The target is bacteriohemerythrin from Bacillota.

Target sequence: MITWKEDFSVGVKEIDEQHRQLFTIAGRAYELLRNDLQTDKYDGIIEILEELKEYAIYHFKFEEDYMASINYGKFLSHKVLHDDFIEKVGGIDMRQLDDNQGQYLMGILEFVVKWIEGHILGQDKKYAGLE

Starting minibinder sequence: QNHFFDLKLLPKLIKLIRERAGEVAEKSKFKKKIERFIDEIEKRLLALGRKYEKFEKDADLDDPEDRKKAEEFREQFDQLGEEADKVILKYKNQ

All structures and outcomes described here are computed predictions, not measurements, and real binding may differ.

The first variant carries A70S, in helix 3 of the binder, where alanine has no steady contact with the target. It comes out ahead in the prediction. Serine makes no steady contact either, so the local contacts do not explain the gain. Elsewhere, binder K12 now packs on target V80, and binder R74 is no longer near the like-charged target K126. This variant becomes the parent sequence, on which further substitutions are made and judged.

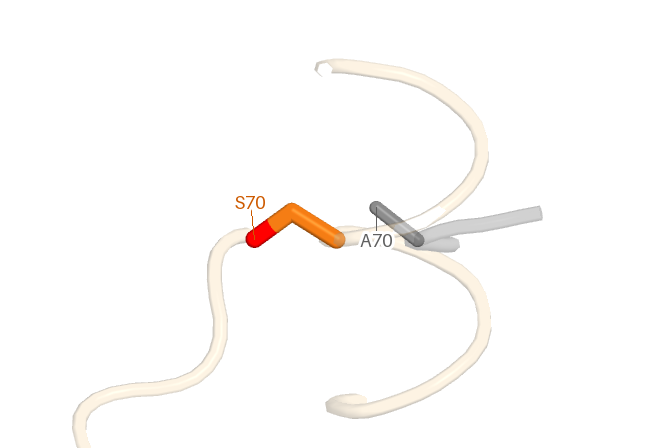
A70S, with the old side chain gray and the new one orange; target residues, blue in close-ups, are too distant to appear here. Only one of the repeated predictions is pictured each time, with dashes for its possible hydrogen bonds; the discussion ignores those that don't recur across predictions.

The next variant combines L13W and R20Y in helix 1 with D85R in helix 3. All three original residues touch target L76; R20 also meets target F75, while D85 packs on target G73 and F75 and hydrogen-bonds to the backbone of F75 and L76. Predicted affinity decreases sharply. Both aromatic side chains reach additional target residues, but R85 only grazes the surface. Arginine cannot accept hydrogen bonds as aspartate does, which may contribute.

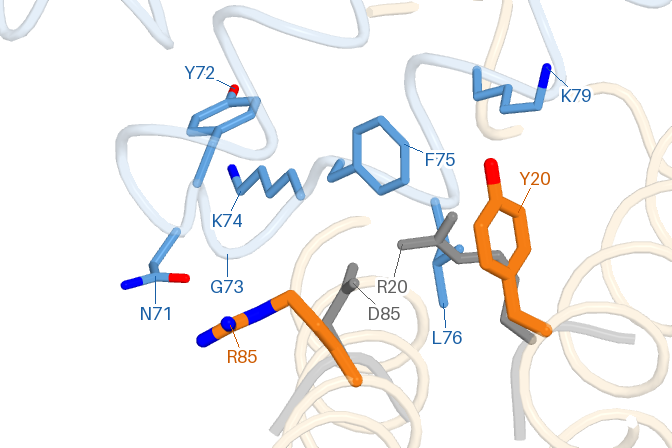
D85R and R20Y beside target residues N71 to L76 and K79.

L13P, R20Y and E82W replace residues that rest, respectively, on target L76, on F75 and L76, and, from helix 3, on K74. The variant is predicted to bind much worse and cannot be placed reliably on the target. Proline is a plausible cause, since it interrupts the backbone hydrogen bonding of a helix.

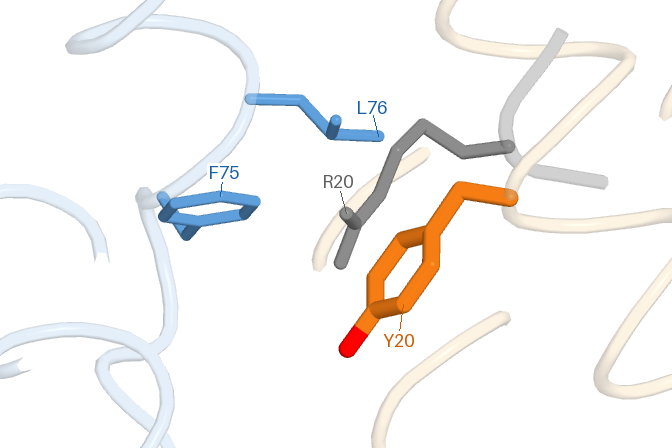
R20Y with target F75 and L76.

K12E is paired with E82D. In helix 1, K12 packs on target V80 and forms salt bridges with target D84 and E87, while E82 lies against target K74. The pair is predicted to be tolerated, with no clear change. E12 loses both bridges and approaches the like-charged target D83, whereas D82 gains a salt bridge to target K74 and a hydrogen bond to target S77. These effects may cancel, and the parent sequence is retained.

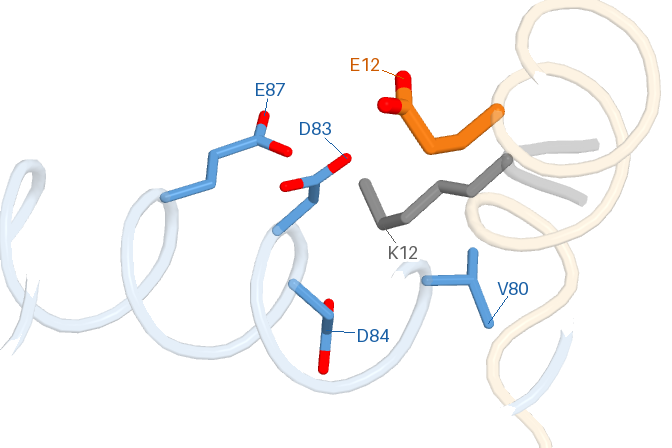
K12E among target V80, D83, D84 and E87.

R20W and I88T alter the arginine on target F75 and L76 and a helix 3 isoleucine that brushes L76. This variant comes out behind in the prediction. W20 keeps the same partners, but T88 has no steady contact. Reduced nonpolar cover for target L76 could be responsible, as could the bulk of tryptophan.

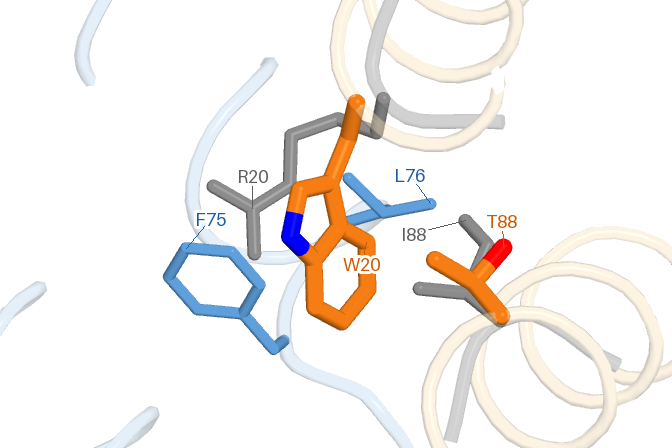
R20W and I88T near target F75 and L76.

L9E and L16F change two helix 1 leucines, the first packed on target L81 and D84, the second on target L76 and K79. Together they are predicted to be severely damaging, and no dependable binding orientation emerges. Glutamate would bring a negative charge toward target D84, and phenylalanine may fit poorly in the space leucine occupies.

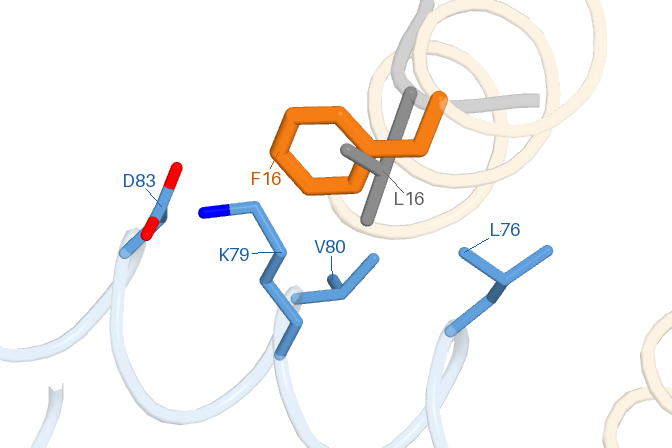
L16F with target L76, K79, V80 and D83.

D6F replaces a loop aspartate near the like-charged target D84, and L16I replaces the leucine on target L76 and K79. The combination is expected to reduce affinity. F6 finds no steady partner, while I16 keeps target K79 but exchanges L76 for V80. Isoleucine branches closer to the backbone than leucine, and the altered packing may outweigh any relief of charge repulsion.

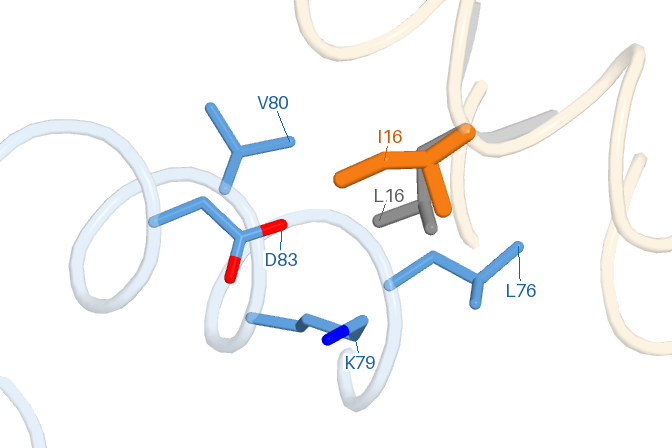
L16I with target L76, K79, V80 and D83.

Another variant joins L13I, L16D and E82Q. Both leucines contact target L76, L16 also meets target K79, and E82 touches target K74. It falls far behind in the prediction, with its position on the target uncertain. The likeliest inference is that aspartate, short and charged, is costly to bury against a nonpolar patch.

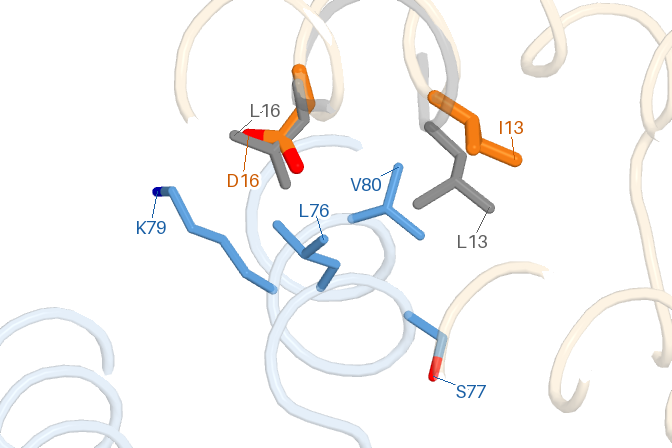
L16D and L13I, overlaid on the parent's pose, with target L76, S77, K79 and V80.

L16W, E82N and L89Y affect the contacts of L16 with target L76 and K79, of E82 with target K74, and of L89, late in helix 3, with target N71. A large decrease in affinity is predicted. The model offers no trustworthy complex to inspect, though two large rings in place of leucines could crowd the interface.

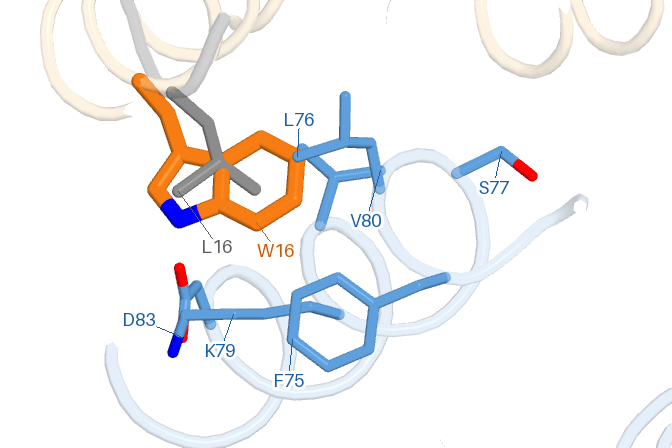
L16W, overlaid on the parent's pose, with target F75, L76, S77, K79, V80 and D83.

L16P and E82K again change the leucine on target L76 and K79 and the glutamate on target K74. The variant is predicted to bind far worse, and its docking is unresolved. Either substitution could be responsible: proline may distort helix 1, and lysine would set a positive charge against target K74.

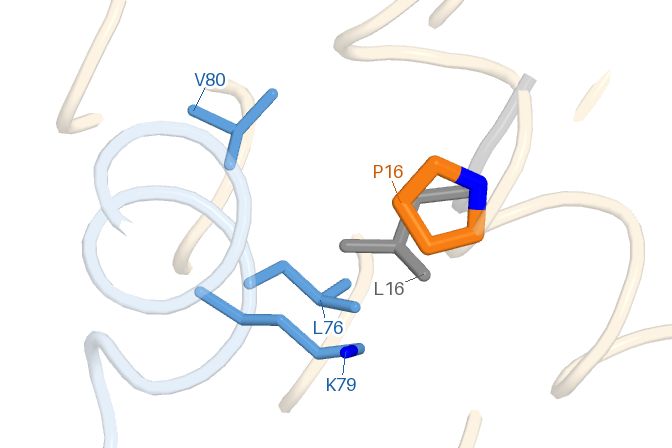
L16P, overlaid on the parent's pose, with target L76, K79 and V80.

K12R, L13T and A84F come next. K12 bridges to target D84 and E87, L13 packs on target L76, and A84 in helix 3 lightly touches that same leucine. These substitutions are expected to reduce affinity greatly, and no reliable pose results. Since arginine preserves the charge, suspicion falls more on the small, polar threonine or the bulky phenylalanine near target L76.

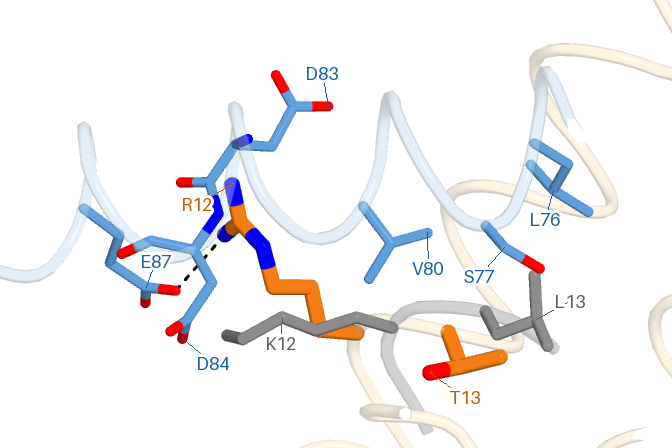
K12R and L13T with target L76, S77, V80, D83, D84 and E87.

R20E, R74T and D85Y are made together. R20 lies on target F75 and L76, R74 in helix 3 skims target L81 and Q123, and D85 holds its hydrogen bonds to the target backbone. Predicted affinity increases. Y85 gives up those bonds but still packs on target G73, F75 and L76, where a broad ring may compensate for them. E20 only brushes target L76, T74 has no steady contact, and binder E75 gains a salt bridge to target K74. No substitution can be credited alone, and all three enter the parent sequence.

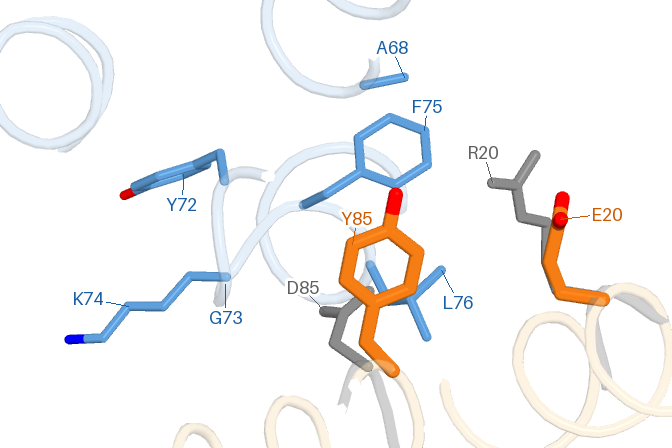
D85Y and R20E with target A68 and Y72 to L76.

In this background, L13K, E20D and L89A change a leucine now on target L76 and V80, a glutamate at the edge of L76, and the leucine on target N71. The set is predicted to be highly damaging, leaving no well-defined complex. Lysine probably suits the nonpolar patch poorly, and alanine may be too short to reach target N71.

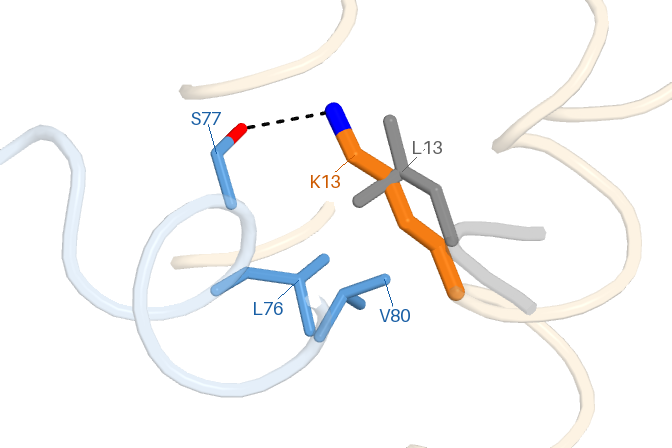
L13K with target L76, S77 and V80.

G81Y and I88L alter two helix 3 residues that each make marginal contact with target L76. The variant comes out far behind in the prediction. Y81 packs on target S77, and L88 has no steady partner. Binder K12 regains its bridge to target D84, but binder L9 loses target V80 and binder E75 loses its bridge to target K74. A ring where glycine had no side chain may push the binder out of position.

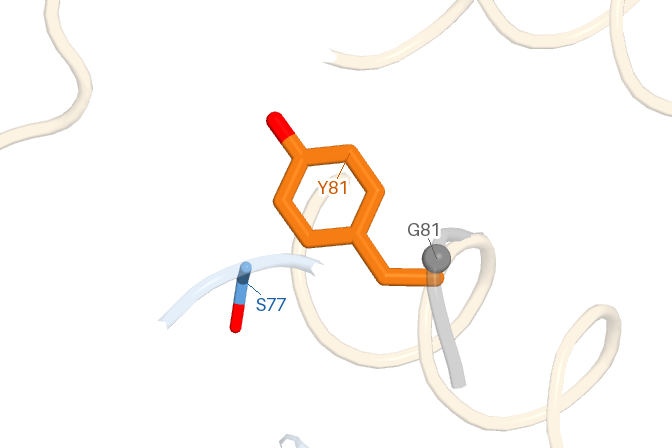
G81Y next to target S77.

D78N accompanies L89E. In helix 3, D78 packs on target K74 and hydrogen-bonds to target S77, while L89 rests on target N71. Predicted affinity drops steeply. N78 preserves both interactions, whereas E89 scarcely reaches target N71, which binder Y85 now touches along with target Y72. Lost leucine packing is one likely cause, and removal of a negative charge beside target K74 is another.

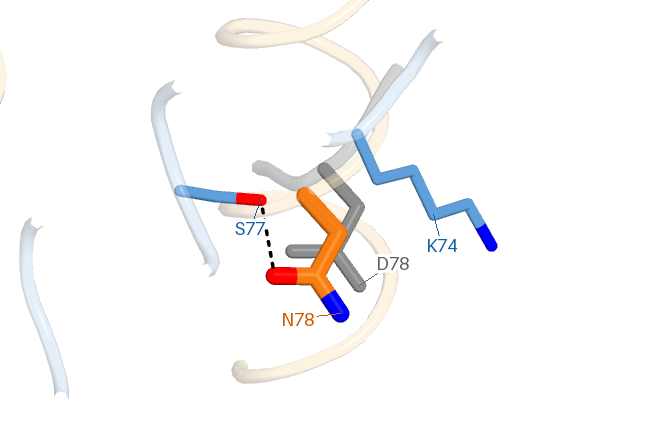
D78N with target K74 and S77.

The single substitution Y85L replaces the tyrosine lying across target G73, F75 and L76. This variant is predicted to bind worse. Leucine retains target G73 and L76 but loses F75, suggesting that the longer reach of the ring helps in this particular parent sequence.

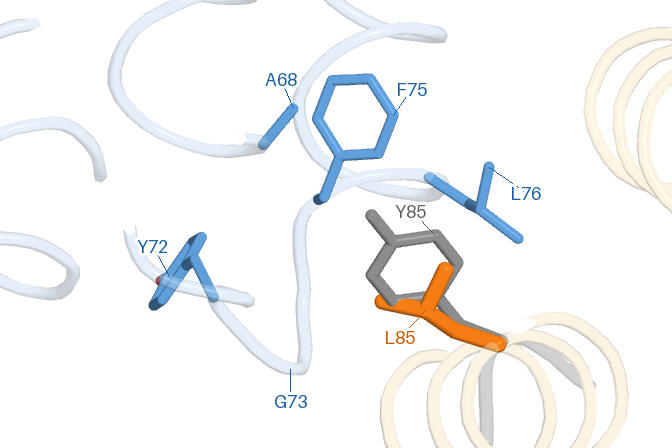
Y85L with target A68, Y72, G73, F75 and L76.

E20R restores the starting arginine where glutamate grazes target L76, and Q79D changes a helix 3 glutamine with no steady contact. The pair is predicted to be advantageous. D79 forms a salt bridge with target K74, as does binder E82, while binder K12 gains target V80 and binder Y85 gains target Y72. R20 sits near the like-charged target K79, so the acidic residues around K74 seem the likelier explanation, although neither substitution is tested alone. Both join the parent sequence.

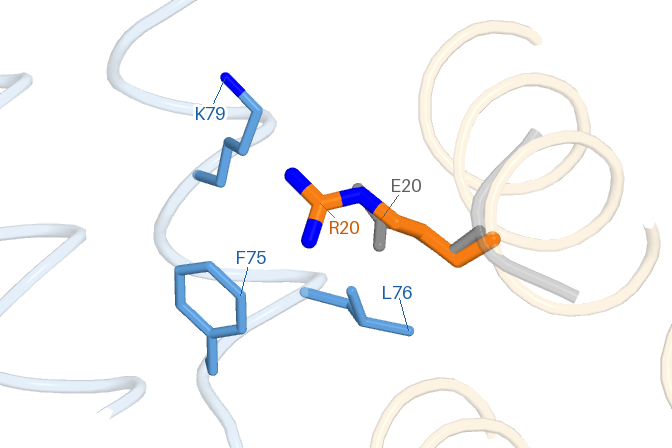
E20R with target F75, L76 and K79.

Y85L is now made in the updated parent sequence, where tyrosine covers target Y72, G73, F75 and L76. Predicted affinity is essentially unchanged. Leucine again touches only target G73 and L76, so its contacts do not explain why it is tolerated here. The added salt bridges to target K74 may make the ring less important. Tyrosine is retained.

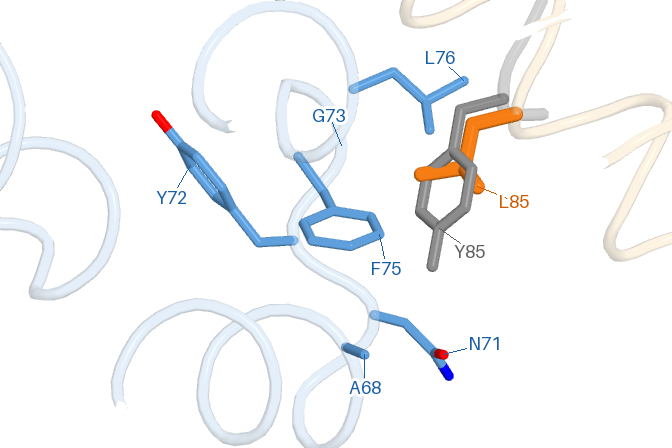
Y85L with target A68, N71, Y72, G73, F75 and L76.

L13I and L89H replace the leucine on target L76 and V80 and the leucine on target N71. They are expected to reduce affinity substantially. I13 keeps both partners and adds target S77, and H89 still packs on target N71, so the contacts do not account for the loss. Side-chain shape or the polarity of histidine may matter.

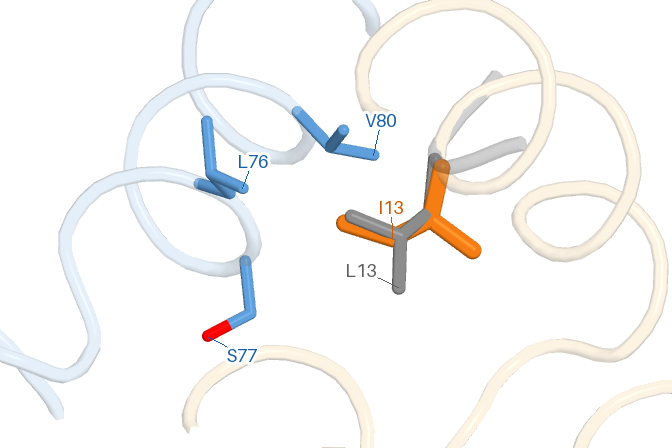
L13I with target L76, S77 and V80.

The best design overall carries A70S, R74T, Q79D and D85Y. It is predicted to bind far better than the starting sequence, and its interface is modelled with confidence.

Final sequence: QNHFFDLKLLPKLIKLIRERAGEVAEKSKFKKKIERFIDEIEKRLLALGRKYEKFEKDADLDDPEDRKKSEEFTEQFDDLGEEAYKVILKYKNQ

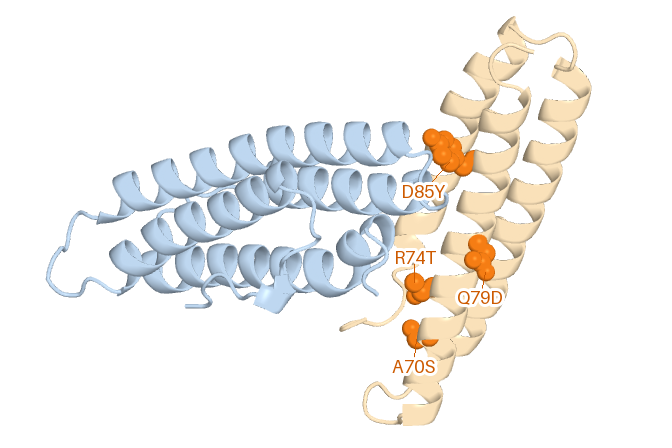
The final complex, with the target pale blue, the binder pale orange and side chains that differ from the start as orange spheres.

The predictions favor a binder that covers the target's nonpolar L76, V80 and L81 with leucines at positions 9, 13 and 16, and meets target N71 with a leucine at 89. Every variant that changes one of these falls behind, even with isoleucine, although each also carries other substitutions. At binder position 85, tyrosine spreads over target Y72, G73, F75 and L76, and leucine matches it in only one of two backgrounds.

Around this core, the predictions favor acidic side chains at binder positions 78, 79 and 82, facing target K74, with D78 also hydrogen-bonding to target S77. Binder K12 pairs with target E87, though reversing its charge is tolerated alongside E82D, and position 20 appears in improved variants with either charge. Judging from combined substitutions, the features to avoid are proline in helix 1, charged, polar or bulky replacements for the interface leucines, arginine at 85, and large rings at the small binder residues G81 and A84.